Client: The target is a Knr4/Smi1-like domain-containing protein from Chitinophaga.

Target sequence: MNSILQINDVYDIASYLKGKGMELEPCTADEVISLEDHFKLTLPQVYKDFLLLMGRGAGSYMRGTNVFYKDIFLLSSYAEETIRESNLKPLPSDAFVFWMHQGYIYAYFVMGSDNPPVTVFYESGEIIEFNTLFEFLKSELHLDGFVNIVG

Starting minibinder: MSIISKEDLEKILKMAKEENPDYFEIRLLIKRLVKNKETAQQLQKFVLENGLKEQAEAVAFFYKKLEKEKAKQ

In silico complex, binder last:
Amino acid sequence: MNSILQINDVYDIASYLKGKGMELEPCTADEVISLEDHFKLTLPQVYKDFLLLMGRGAGSYMRGTNVFYKDIFLLSSYAEETIRESNLKPLPSDAFVFWMHQGYIYAYFVMGSDNPPVTVFYESGEIIEFNTLFEFLKSELHLDGFVNIVG
Amino acid sequence: MSIISKEDLEKILKMAKEENPDYFEIRLLIKRLVKNKETAQQLQKFVLENGLKEQAEAVAFFYKKLEKEKAKQ
């Protein structure tokens, strides 16, 4: 049994979650296409991988957030309302809001990369940035004692 | 003096017990129901009794925001 956890991509996240007994519910390829058609955009590959692995559910992973397929269509409008009500900085024109916690925290990325940076903003105006979408998704595992492997 | 109806309290609980709750709509309903100290206390007690800790924090947040607005008057 390997005692050192190595999570280097979204497929590793999926394997970890399955090992913890989570039931992963993937989007279909048609559902991913529907998202791209609805929003008139091409989604980053890491995000499409997330959707195709667990886009409709992942057990307790990210429970308490709105991040799964049914939610995605509403998140931009919720984020825009929060921005307006709290007089926050407008989203970039090419932002895609993919995650919300409890109606007061939102995460987005912009197009142009397979694994784009993520900006998290609070209704308070606080900003937290992640270097990549993968790093954001990994952080949501909330691993205590996780050892970073230096390549 | 407003008291939150049983129907509105049960609506919050029903929404929160859905398989995939819409947490924005729940928070929006909480905002609308917190009108004074009495409604805030009633709502917070109810959501805490039902294990809805994030919703209890939302109640406190909106009540504090309401009190700040009154102090500016």

Consultant: All structures and binding outcomes here are computed predictions, not measurements.

Client: The binder's Gln55, in helix 4, hydrogen-bonds to the target's Gln102. Could Q55T give a tighter hold?

Consultant: Yes, a much tighter predicted hold, and it becomes the running best. Thr55 still bonds to target Gln102 and adds a backbone hydrogen bond to it. The binder shifts, trading some contacts for new salt bridges from its Arg27 and Lys31 to the target's Glu85 and Glu123, respectively. The shorter side chain may let it seat better.

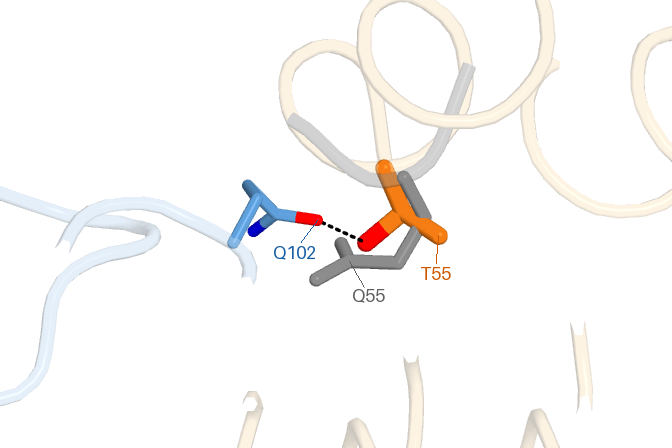
Q55T beside target Gln102, overlaid, with the old side chain gray, the new one orange and target residues blue. The close-ups each come from a single predicted structure, whose polar contacts are dashed; the text counts only contacts that most of the models share.

Client: Binder Phe24, in helix 2, rests against the target's Tyr78, Glu81 and Met100. True or false: with F24V, it binds less well than the running best.

Consultant: True, it is predicted to bind far less well, with no reliable placement. Valine is probably too small to cover the ring's patch.

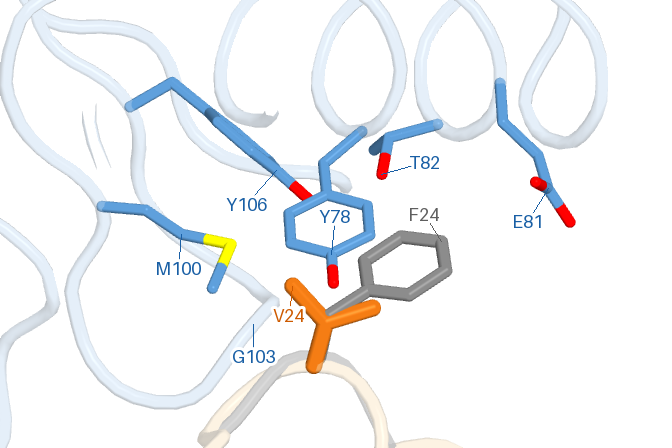
F24V overlaid near target Tyr78, Glu81 and Met100.

Client: Binder Tyr23, in helix 2, lies against target Gly64, Thr65 and Gln102, its backbone bonding to Asn66. Binder Phe62, in helix 4, touches target Tyr104. Which way does Y23R+F62M move binding?

Consultant: Sharply downward in the prediction, leaving the binder's position uncertain. Losing aromatic packing is a plausible cause, but two rings go at once, so neither edit can be singled out.

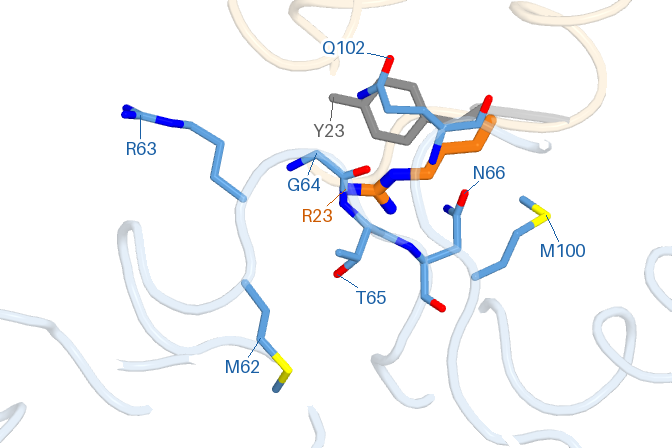
Y23R overlaid near target Gly64, Thr65, Asn66 and Gln102.

Client: Does Y23F alone, at that same tyrosine, make a better or a worse binder?

Consultant: Neither; it is predicted to be comparable, and is not adopted. Phe23 keeps the same contacts, although binder Lys31 loses its salt bridge to target Glu85. The hydroxyl appears dispensable.

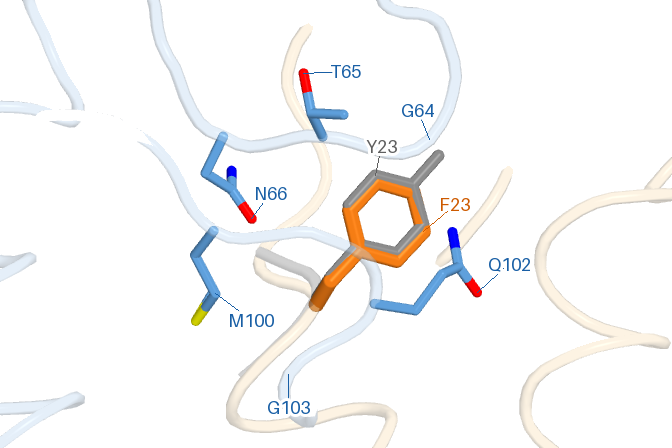
Y23F beside target Gly64, Thr65, Asn66 and Gln102.

Client: The binder's loop residue Asn20 hydrogen-bonds to target Asp71. Its Arg27, in helix 2, pairs with target Glu85 and Glu123 and bonds to Gly103's backbone. Could N20R+R27Y tighten the hold?

Consultant: No, the predicted hold is far looser, and no convincing complex forms. Tyrosine cannot replace arginine's salt bridges, which may explain it, but this mutant doesn't separate the edits.

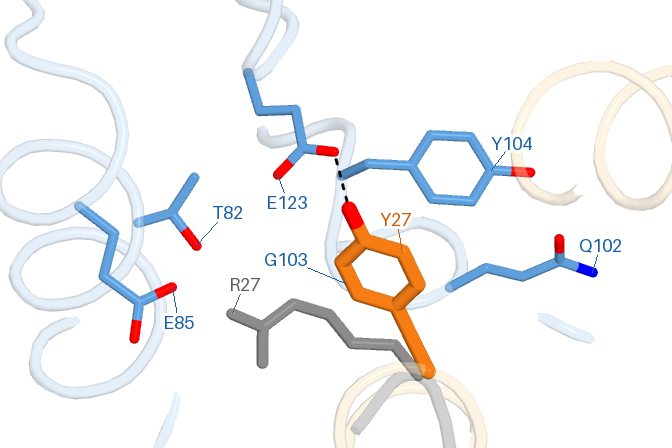
R27Y among target Glu85, Gly103 and Glu123.

Client: Asp22, in the binder's loop, hydrogen-bonds to target Tyr78. True or false: D22N weakens binding.

Consultant: False; predicted binding improves, and the edit joins Q55T in the running best. Asn22 keeps that bond, while binder Glu57 loses one to the backbone of target Val147. The contacts don't explain the gain, though shedding a negative charge may suit this acidic target surface.

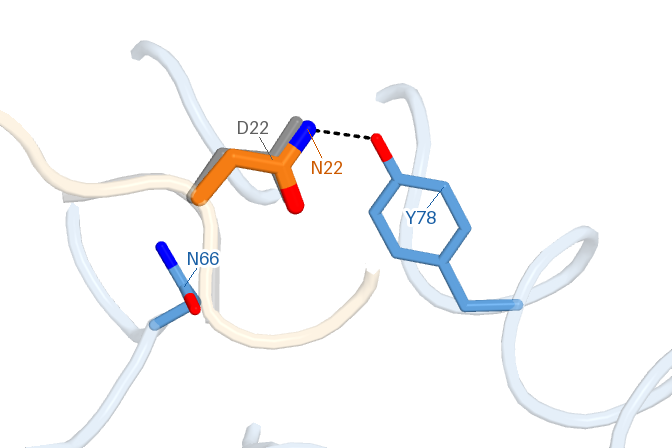
D22N beside target Asn66 and Tyr78.

Client: Back to binder Phe24, against target Tyr78, Glu81 and Met100. In which direction does F24M take binding?

Consultant: Steeply downward, as modelled. The binder shifts, putting Met24 against other target residues, including Trp99, Ile105 and Phe130, and binder residues 20 to 22 lose their hydrogen bonds. A flexible hydrophobic chain apparently cannot stand in for the flat ring.

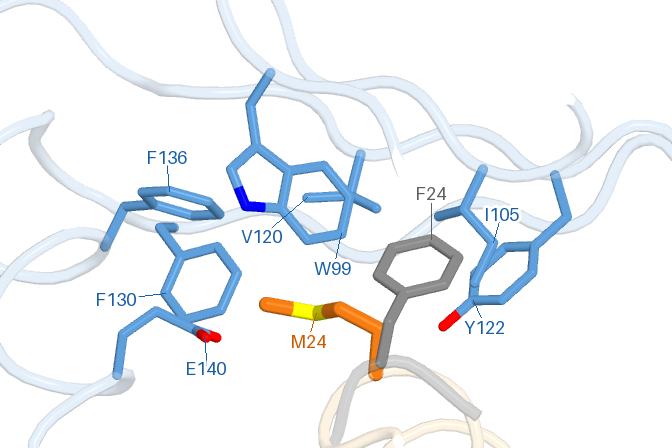
F24M overlaid near target Trp99, Ile105, Val120 and Phe130.

Client: Binder Lys53, in helix 4, leans on target Val147. Is K53L better or worse?

Consultant: Far worse by prediction, with no dependable binding position. Leucine might seem a natural partner for valine, but lysine's reach or charge may matter more.

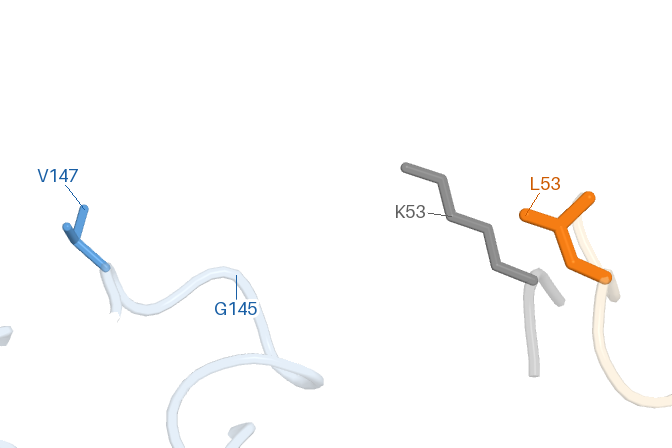
K53L beside target Gly145 and Val147.

Client: The backbone of Pro21, in the binder's loop, hydrogen-bonds to target Asn66. Could P21Q strengthen the hold?

Consultant: No, the modelled hold is much looser, and the docking becomes unreliable. Glutamine has the backbone atoms for that bond, so proline's contribution is probably to fix the loop's shape.

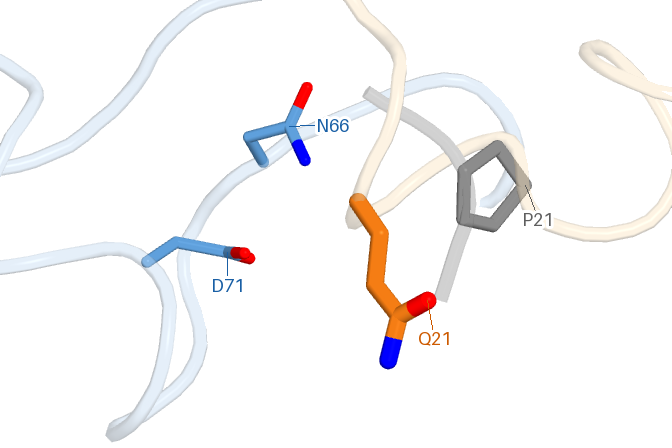
P21Q overlaid near target Asn66 and Asp71.

Client: Binder Asn20 bonds to target Asp71, while binder Leu28, in helix 2, has no consistent target contact. True or false: N20R+L28R binds less well than the running best.

Consultant: False; it is predicted to bind better, and both edits carry forward. Arg20 swaps target Asp71 for a salt bridge to Glu25, a bond to Arg56's backbone and packing against Phe68. Binder Lys53 gains a bond to target Gly145's backbone, while binder Thr55 loses its backbone bond.

Arg28 makes no lasting contact, but its charge could help, so credit stays with the pair. Since Arg20 is accommodated here, R27Y looks the likelier cause of the earlier loss.

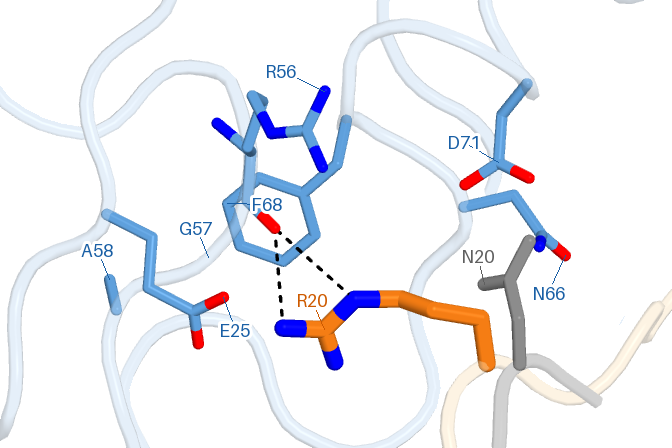
N20R among target Glu25, Arg56, Phe68 and Asp71.

Client: Which way does binding go with F24E, replacing the binder's ring against target Tyr78, Glu81 and Met100?

Consultant: Downward, the prediction says. Glu24 still touches target Tyr78 but loses Met100 and sits close to the like charge of Glu81. Reduced packing and repulsion probably both contribute.

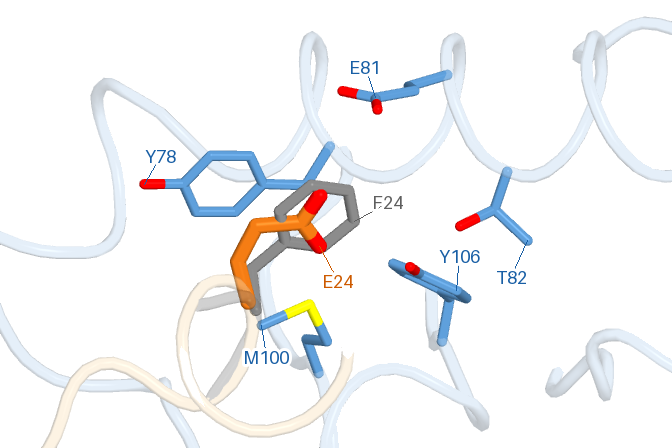
F24E beside target Tyr78, Glu81 and Met100.

Client: Binder Gln44, in helix 3, bonds to the backbone of target Asn148 and Val150 and touches Ile149 and Val150. Does Q44W make a better or a worse binder?

Consultant: A worse one, as computed. Trp44 finds no stable contact, and binder Lys37 lets go of target Gly151. The target's tail seems to favor an amide, which can both donate and accept hydrogen bonds, over a bulky ring.

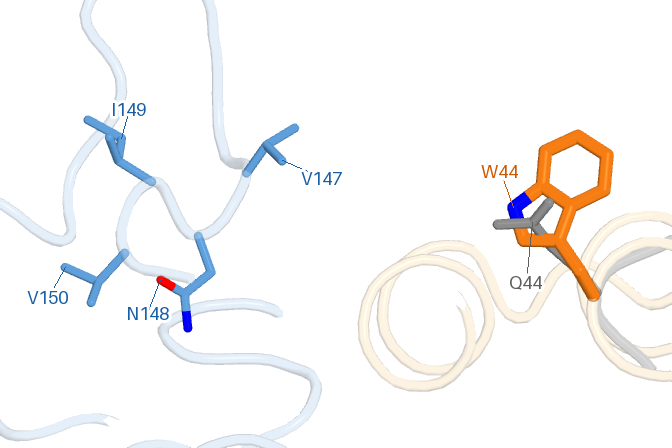
Q44W beside target Asn148, Ile149 and Val150.

Client: Could F24K, at the binder position facing target Tyr78, Glu81 and Met100, give a tighter hold?

Consultant: No, a far looser one is expected, with no trustworthy placement. Lysine could in principle pair with target Glu81, but neither charge makes up for the ring, suggesting that shape and packing dominate here.

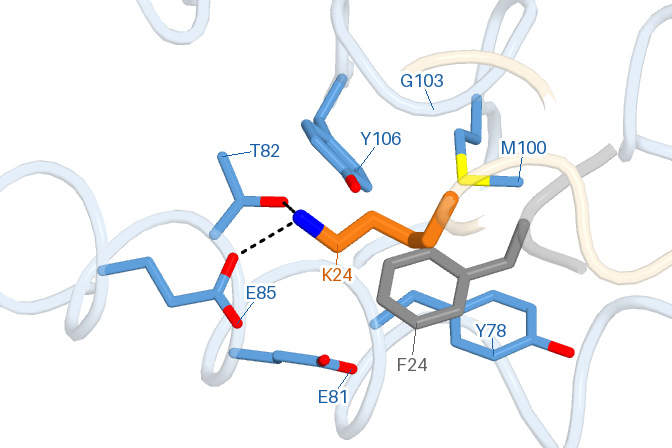
F24K near target Tyr78, Glu81 and Met100.

Client: Binder Tyr23 now lies along target Gly64, Thr65, Asn66 and Gln102. True or false: Y23E weakens binding.

Consultant: True, predicted binding falls greatly, and the complex is no longer well defined. Since phenylalanine is tolerated, this target surface probably needs a broad aromatic face, which glutamate lacks.

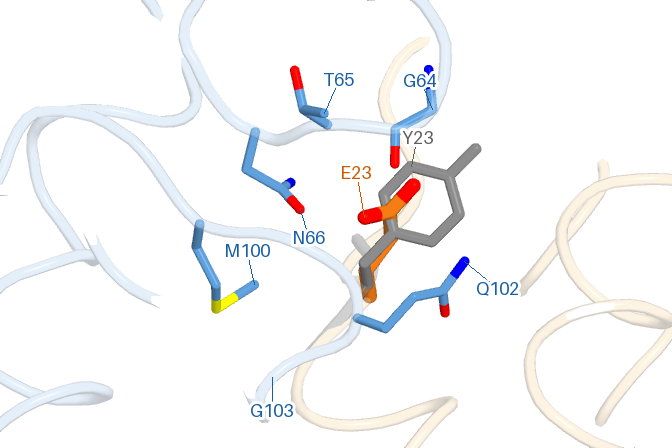
Y23E near target Gly64, Thr65, Asn66 and Gln102.

Client: Binder Lys53 now bonds to target Gly145's backbone and touches both it and Val147. In which direction does K53R move binding?

Consultant: There is no clear predicted change, so lysine stays. Arg53 keeps the hydrogen bond and the Val147 contact, though binder Lys37 loses its bond to target Gly151. Set beside leucine, this suggests that a long, positive side chain suits the position.

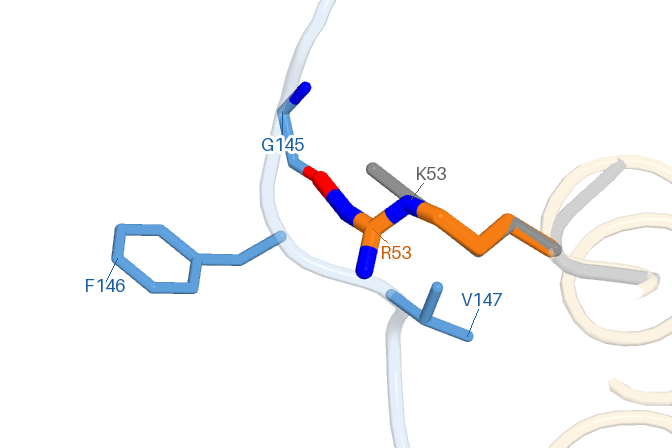
K53R beside target Gly145, Phe146 and Val147.

Client: Binder Asn22 hydrogen-bonds to target Tyr78, and binder Thr55 to target Gln102. Is N22D+T55Q, which restores both starting residues, better or worse?

Consultant: Far worse in the prediction. Both hydrogen bonds survive, but the binder shifts: its Tyr23 loses packing on target Thr65 and Asn66, and its Arg27 loses target Glu85. This fits the earlier separate gains and suggests that these positions influence how the whole binder sits.

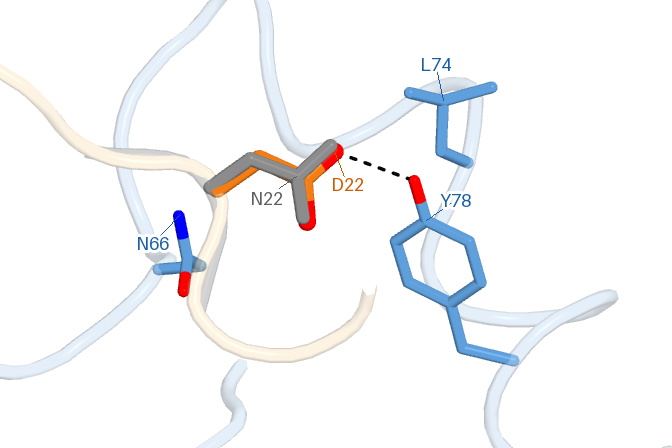
N22D beside target Asn66, Leu74 and Tyr78.

Client: Which design is best overall?

Consultant: The one carrying N20R+D22N+L28R+Q55T. It is predicted to bind far better than the start, with a confidently modelled interface.

Final sequence: MSIISKEDLEKILKMAKEERPNYFEIRRLIKRLVKNKETAQQLQKFVLENGLKETAEAVAFFYKKLEKEKAKQ

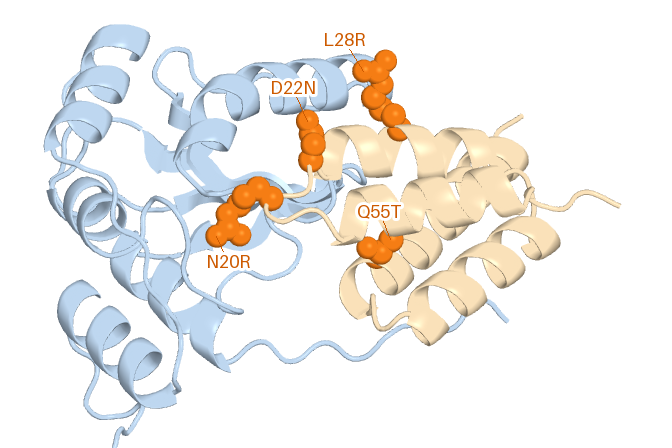
The final complex, with the target pale blue, the binder pale orange and side chains differing from the start as orange spheres.

Client: What does this target want from a binder?

Consultant: The predictions favor two aromatic anchors in the binder: tyrosine or phenylalanine at 23, along target residues 64 to 66, and phenylalanine at 24, against target Tyr78 and Met100. In the preceding loop they favor Pro21, neutral Asn22 and Arg20, the last gaining only alongside Arg28.

Binder Arg27 and Lys31 supply positive charge to target Glu85 and Glu123, though neither is tested alone. Threonine is preferred to glutamine at binder position 55, beside target Gln102. The target's tail favors backbone hydrogen bonds from glutamine at binder position 44 and lysine or arginine at 53.

The predictions argue against losing either aromatic anchor, replacing the loop proline, putting acidic side chains at binder positions 22 to 24, or trading the polar residues at 44 and 53 for hydrophobic ones.